# A three-helix minibinder against a Vibrionaceae DNA-binding protein

The starting design is a 64-residue, three-helix minibinder modelled against a DNA-binding protein from Vibrionaceae.

Target sequence: MTLQENLNETAYNYQESFNNFDDVTKALSIRLIKLLHEALSDLADSKEALKLLAMSDTECFTQINLLLSQSRAQVSQRELDQLKRQLDSKERFYSDLKAAGGLYKASEVSKILGVSRQTVKNQRDASRLLAIQQGGDFVYPAFQFKDGCKVEHFEEVLVQMKEVSSISQISFFIDELEITDGVYQKPISLLREGISKQQLERLLNIAHLMNSHTAK

Starting binder: RRRRFRRMLEFFYFYFSQRGFSPEDLEEFADYFDEFADDNDGDFDDDDFDDLFIAFNYDFRRRR

Computed backbone of the complex, before any changes:
Amino acid sequence: MTLQENLNETAYNYQESFNNFDDVTKALSIRLIKLLHEALSDLADSKEALKLLAMSDTECFTQINLLLSQSRAQVSQRELDQLKRQLDSKERFYSDLKAAGGLYKASEVSKILGVSRQTVKNQRDASRLLAIQQGGDFVYPAFQFKDGCKVEHFEEVLVQMKEVSSISQISFFIDELEITDGVYQKPISLLREGISKQQLERLLNIAHLMNSHTAK
Amino acid sequence: RRRRFRRMLEFFYFYFSQRGFSPEDLEEFADYFDEFADDNDGDFDDDDFDDLFIAFNYDFRRRR
Repeated sequence: MTLQENLNETAYNYQESFNNFDDVTKALSIRLIKLLHEALSDLADSKEALKLLAMSDTECFTQINLLLSQSRAQVSQRELDQLKRQLDSKERFYSDLKAAGGLYKASEVSKILGVSRQTVKNQRDASRLLAIQQGGDFVYPAFQFKDGCKVEHFEEVLVQMKEVSSISQISFFIDELEITDGVYQKPISLLREGISKQQLERLLNIAHLMNSHTAK
Repeated sequence: RRRRFRRMLEFFYFYFSQRGFSPEDLEEFADYFDEFADDNDGDFDDDDFDDLFIAFNYDFRRRR
């Protein structure tokens, strides 16, 4: 088997494995491939490559690790801790969304509201639906829907936050907010269960102020 | 780039001030931002904003 044929087979097998990984394992795979590429790119000559090629797999990995440790800036413990916190926090964010009813695809929103998928897109583009972009698709938090309709006043509050990121918009609705006198409630719970005019004015004002602080 | 970072800090301060975080909590938040800015050499895009916001929001929620 030629080197090119072996490469083609290896790349195919890798791609199949990668497609079946969860997002964390995909990220790890990309990181490891970049590190291996950097180590190989830093080899001084084919003499060094031949030494590695003649080793057992275990010895080769050990030597590659030593080369990376000796000759390159290492990821600091602070950077690793930051990455771990970010990944853990993302997992918790989506867990909270699942607890709040989960996420719908555009086709599901179309069925719930009794409108076309184009209408769902038009409302999203007009900031009349809250959506998260996931790759090439959009998903819609379920908490904005009740009894086949949008939650009463939800759109009115959402429109005040047009310039705010979708993640911050979601957090506004699902995190506890001081409504009155040290009383904390989730905006989405108030909207779903019945909201007073005074409470709604509070939400509208905070949403408006959030929008005014947006980086742009 | 410093202008975007400053506005991000103002946004986070406002957001968390409405959710029962004390001045001490917000001060620790500012220290965390200083570390992040140092680690990233001040480079910061919209995706970094969301990742950082989620990280802080859930880190602070653990303290409550």

Every structure and binding verdict here comes from computation, not experiment.

Binder helix 1 lays Phe11, Phe14 and Tyr15 against a largely nonpolar target surface around Met210. Helix 3 sets Ile54 and Tyr58 against the target's Phe93, while helix 2 reaches the target's Arg78 and Gln82. Each variant is compared with the parent, the best design so far. Changes always refer to the binder, and the residues they contact belong to the target unless stated otherwise.

## Polar and peripheral positions on helices 2 and 3

Variant 1 combines N57K and D59N on helix 3, where Asn57 hydrogen-bonds to Asp175 and Asp59 grazes Arg85. Predicted binding is essentially unchanged, and the parent stays. Lys57 forms a salt bridge with Asp175 and a hydrogen bond to Ser171, and Asn59 bonds to Ser89. The binder's Arg61 loses its own bridge to Asp175, so the gains may simply be offset.

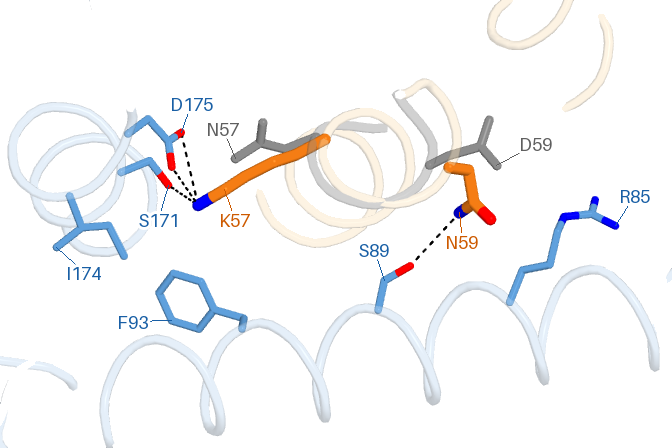
N57K and D59N near target Ser89, Ser171 and Asp175, with old side chains gray, new ones orange and target residues blue. Dashes in these pictures mark polar contacts in a single prediction; the text follows the consensus of the predictions, so the two can differ.

Variant 2 makes D31R at a helix 2 position with no stable target contact. Expected affinity holds level, and the change is dropped. Arg31 also stays clear of the target, which probably explains why reversing the charge matters so little.

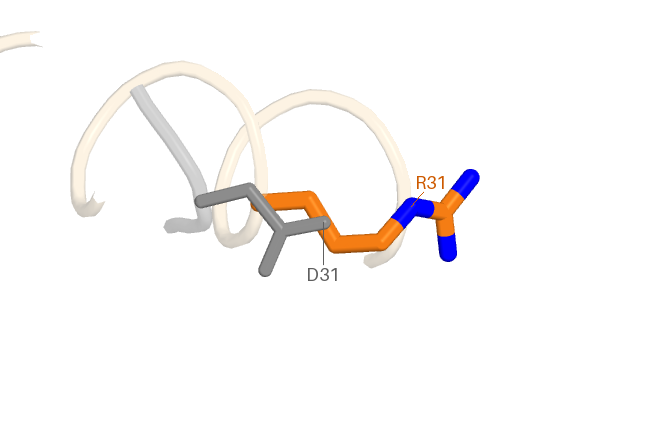
D31R, with no target residue close enough to draw.

In variant 3, A55M replaces a helix 3 alanine resting against Gln86. The change is predicted to be neutral for binding and is not kept. Methionine also reaches Arg85, but the binder's Arg61 loses its salt bridge to Asp96. Extra nonpolar bulk seems to earn little on this polar surface.

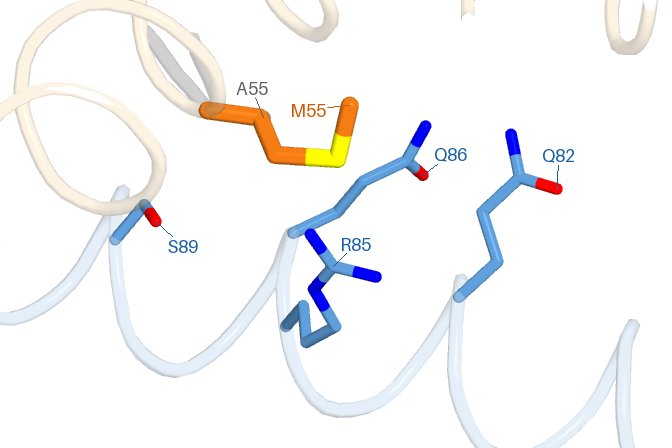
A55M beside target Arg85 and Gln86.

## The aromatic contacts and their neighbours

Variant 4 brings together Y32F, D51H and Y58A. Tyr32 on helix 2 brushes Gln82 and Arg85. On helix 3, Asp51 pairs with Lys90, while Tyr58 lies against Ser89, Arg92 and Phe93 and hydrogen-bonds to Asp96. The set is predicted to impair binding and is discarded. Phe32 and His51 make no lasting contact, and Ala58 retains only Ser89. Losing the large tyrosine ring is a plausible cause, though it is not isolated.

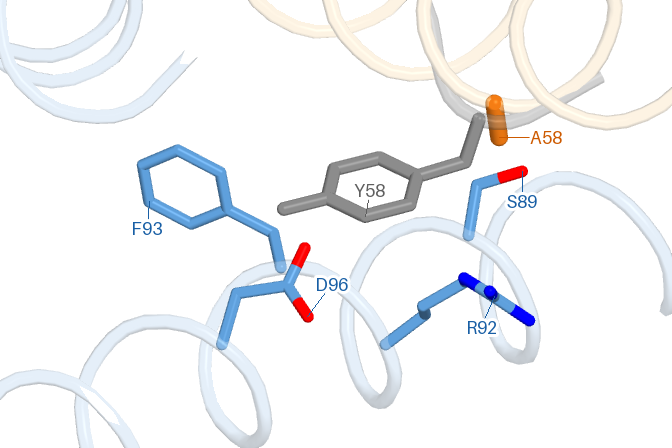
Y58A opposite target Ser89, Arg92, Phe93 and Asp96.

Variant 5 pairs Y15F with R62K. Tyr15 on helix 1 contacts Ser171 and Met210 and hydrogen-bonds to Asp175 and the Ser171 backbone, while Arg62 on helix 3 sits near the like-charged Arg92. Together they are expected to reduce affinity, so the parent stands. Phe15 keeps the packing without the hydrogen bonds, and Lys62 leaves the charge apposition in place. The missing hydroxyl may contribute.

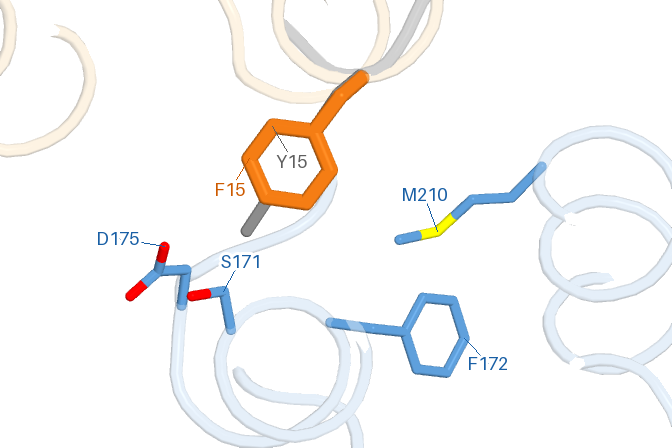
Y15F among target Ser171, Phe172, Asp175 and Met210.

Variant 6 is R19A alone. Arg19 on helix 1 lies along Asp175 and Leu177 and hydrogen-bonds to the backbone of Asp175 and Glu176. The change is predicted to improve binding, and this becomes the parent. Ala19 only skims the target, but the binder's Tyr15 now also packs against Phe172 and Leu177 and bonds to the Phe172 backbone. Removing the long arginine apparently lets the tyrosine settle in, which may be worth more than the arginine's own bonds.

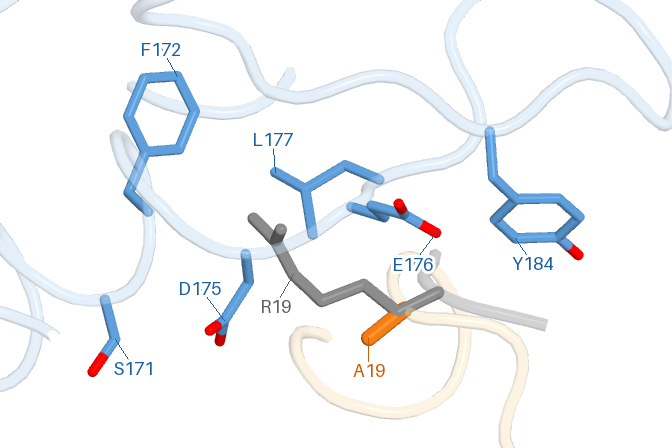
R19A near target Asp175, Glu176, Leu177 and Tyr184.

## The nonpolar centre and its charged rim

Variant 7 introduces F11M, L52V and I54L. Phe11 on helix 1 touches Val164, Ser168, Met210 and His213. On helix 3, Leu52 has no stable target contact, and Ile54 meets Ser89, Lys90, Phe93 and Ile167. The combination is expected to enhance affinity, and all three changes carry forward. Met11 keeps Met210 and His213, Leu54 keeps Phe93 and Ile167, and Val52 remains off the interface. The new side chains touch fewer residues, so a better fit to the nonpolar ones may be responsible, but no single change can be credited.

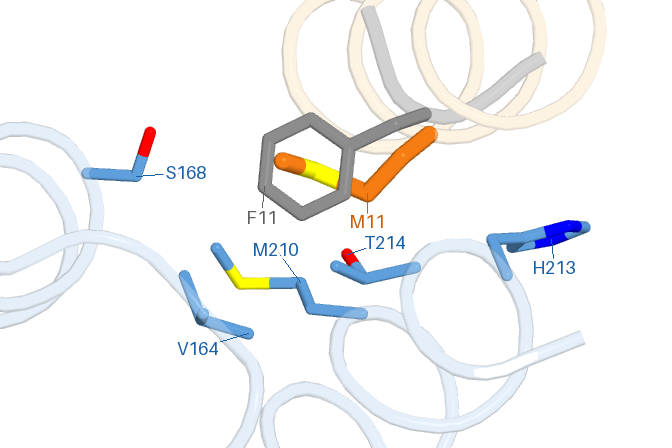
F11M near target Val164, Ser168, Met210 and His213.

Variant 8 tries R7Q and D51K. Arg7 on helix 1 rests on Lys216 and bonds to its backbone, while Asp51 contacts Gln86 and bridges to Lys90. Predicted binding stays about level, and neither change is adopted. Gln7 bonds to the Ala215 backbone, and the binder's Arg4 picks up Thr214 and Lys216. Lys51 keeps Gln86 but loses the salt bridge, which therefore looks dispensable, at least in this setting.

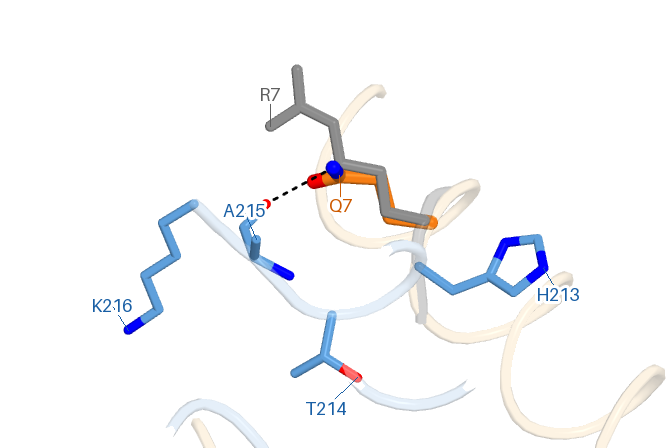
R7Q beside target Ala215 and Lys216.

Variant 9 applies D51Y and L54F, replacing the partner of Lys90 and the leucine that sits on Phe93 and Ile167. This pair is predicted to impair binding severely and is rejected. Tyr51 leans on Lys90 without a salt bridge, and Phe54 trades Ile167 for Ser89. The binder's Tyr58 loses Ser89, Phe93 and its bond to Asp96, suggesting that the added bulk dislodges it.

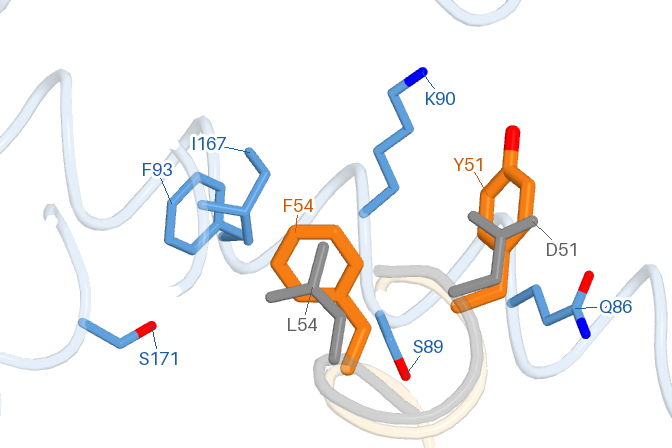
L54F and D51Y near target Ser89, Lys90, Phe93 and Ile167.

Variant 10 combines R7L with F53W, changing the arginine at Lys216 and a helix 3 phenylalanine that lies against Ser171. The pair is expected to reduce affinity sharply, and the parent is retained. Leu7 cannot make the side-chain hydrogen bond and hardly reaches the target, while Trp53 adds Ser168 and a bond to Ser171. The contacts do not explain so large a drop.

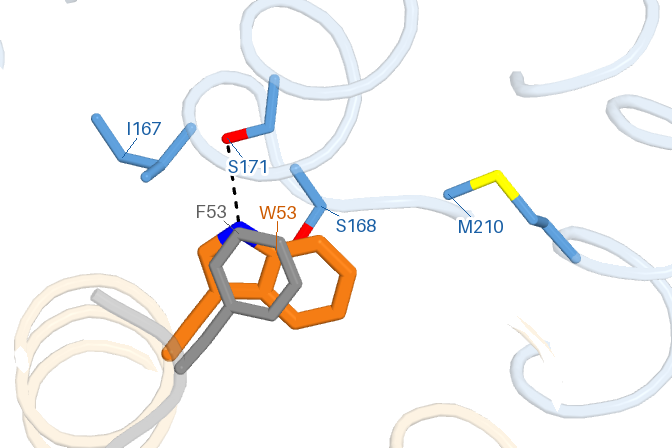
F53W near target Ile167, Ser168 and Ser171.

Variant 11 joins A19V to Y58A. Ala19 lightly touches Glu176, Leu177 and Tyr184, and Tyr58 spans Ser89, Arg92, Phe93 and Asp96. These changes are predicted to impair binding and are set aside. Val19 gains a firmer contact with Leu177, but Ala58 again holds only Ser89. The repeat points toward the lost tyrosine, although a cost from valine cannot be excluded.

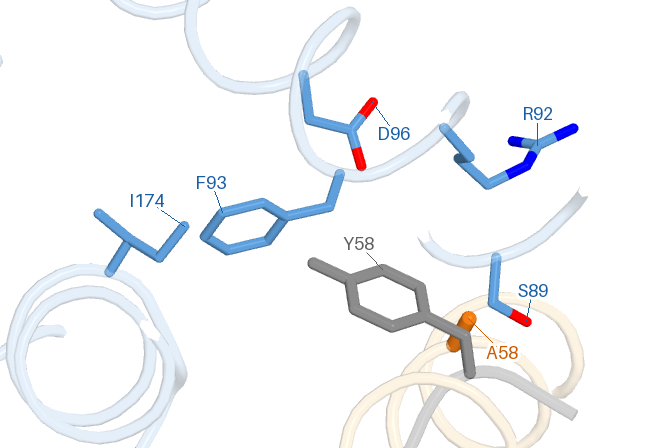
Y58A facing target Ser89, Arg92, Phe93 and Asp96.

## The Gln82–Arg85 edge and the central contacts

Variant 12 carries F44L, in a loop without stable target contact, and A55M, where the alanine now rests on Arg85. No real shift in affinity is expected, so the parent remains. Leu44 stays off the target and Met55 contacts Gln86 instead, apparently an even exchange.

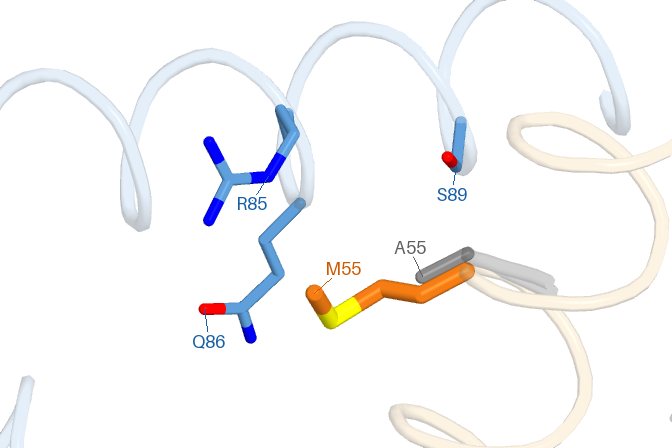
A55M near target Arg85, Gln86 and Ser89.

Variant 13 makes Y32E and F36Y on helix 2, where Tyr32 lies against Arg85 and Phe36 skims Gln82 and Gln86. The pair is predicted to improve binding and becomes the parent. Glu32 forms a salt bridge with Arg85, Tyr36 settles against Gln82, and the binder's Glu10 gains contact with His213. An acid and a more polar ring plausibly suit this basic, glutamine-rich edge, though their shares are unknown.

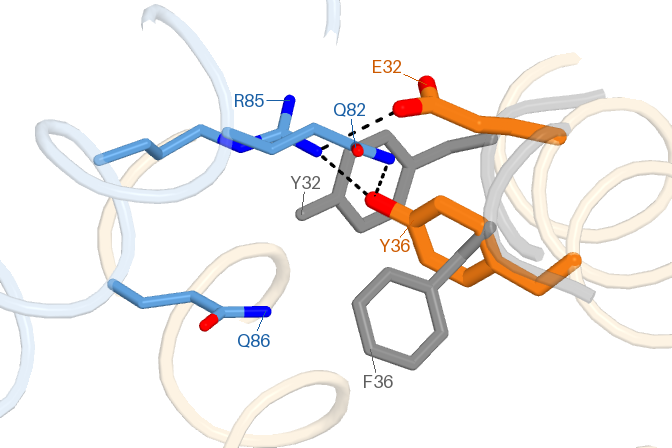
F36Y and Y32E beside target Gln82, Arg85 and Gln86.

Variant 14 combines Y15F and A55M. Tyr15 now contacts Ser171, Phe172, Asp175, Leu177 and Met210, still bonding to Ser171 and Asp175, while Ala55 touches Arg85 and Gln86. Binding is predicted to be much the same, and the parent is kept. Both replacements preserve the packing, though Phe15 gives up the hydrogen bonds. The hydroxyl thus seems not to be essential in every context.

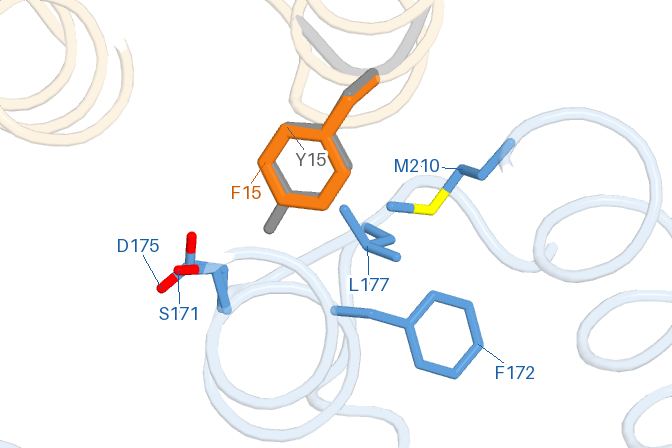
Y15F among target Ser171, Phe172, Asp175, Leu177 and Met210.

Variant 15 introduces Y36N, L54N and R62V. Tyr36 rests on Gln82, Leu54 on Phe93 and Ile167, and Arg62 lies near Arg92. A large reduction in affinity is expected, and none is kept. Asn36 hydrogen-bonds to Gln82 and Val62 removes the like-charge pairing, but Asn54 loses Ile167. Placing a polar amide on a nonpolar patch is a likely cost, although the other changes may share the blame.

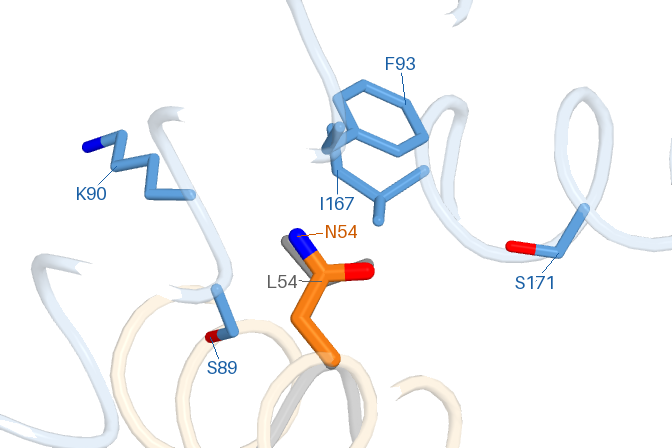
L54N near target Phe93 and Ile167.

Variant 16 pairs Y15F, at the tyrosine bonded to Ser171 and Asp175, with F49M, a helix 3 position lacking stable target contact. It is predicted to impair binding, and the parent stays. Phe15 again keeps the packing and loses the hydrogen bonds, while Met49 remains off the interface. Since variant 14 tolerates Y15F, the hydroxyl alone is an incomplete explanation, and Met49 might affect the binder's own packing.

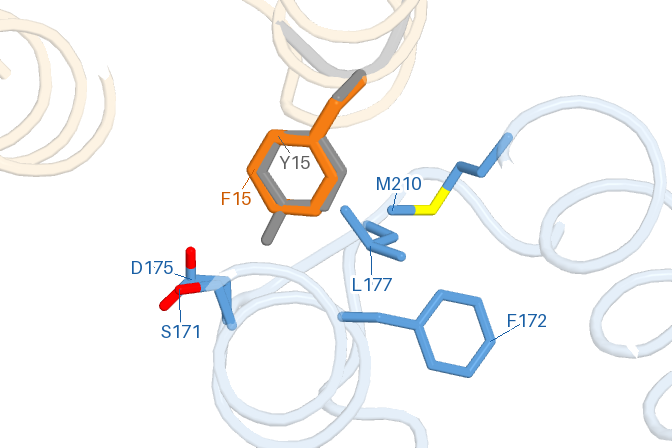
Y15F beside target Ser171, Asp175 and Met210.

## The resulting interface

The best design is variant 13, carrying F11M, R19A, Y32E, F36Y, L52V and I54L. It is predicted to improve binding greatly over the start, and its interface is modelled with confidence.

Final binder: RRRRFRRMLEMFYFYFSQAGFSPEDLEEFADEFDEYADDNDGDFDDDDFDDVFLAFNYDFRRRR

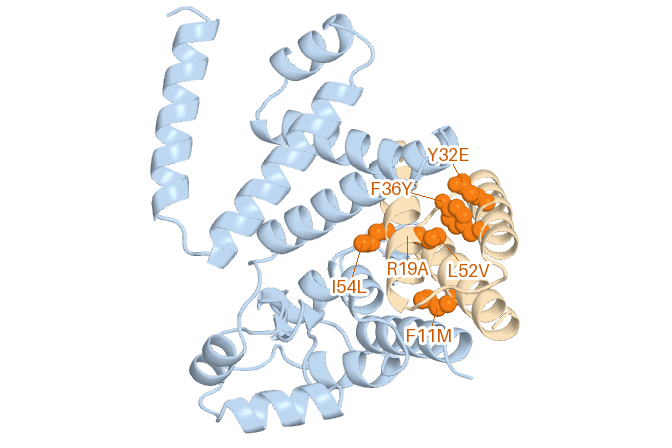
The whole final complex, with the target pale blue, the binder pale orange and side chains that differ from the start as orange spheres.

The predictions favor nonpolar binder side chains over two target patches. Met11, Phe14 and Tyr15 cover the surface around the target's Met210, while Leu54 and Tyr58 cover Phe93, with Leu54 also reaching Ile167. Tyrosine is the safer choice at binder positions 15 and 58, where it combines packing with hydrogen bonds to the target's Asp175 and Asp96 respectively. Alanine at position 19, the only improvement isolated, appears to leave Tyr15 room.

At the rim, the favored design places acidic Glu32 and Asp39 opposite the target's Arg85 and Arg78, Tyr36 against Gln82, and Arg61 by Asp96 and Asp175. Binder positions 31, 44 and 55 offer no predicted gain from the changes tried.

The predictions argue against an aromatic or polar residue at binder position 54, alanine at 58, and tryptophan at 53 together with leucine at 7, though all these warnings come from combined changes. Overall they favor a snug nonpolar fit with complementary charges around it, rather than added bulk or more contacts for their own sake.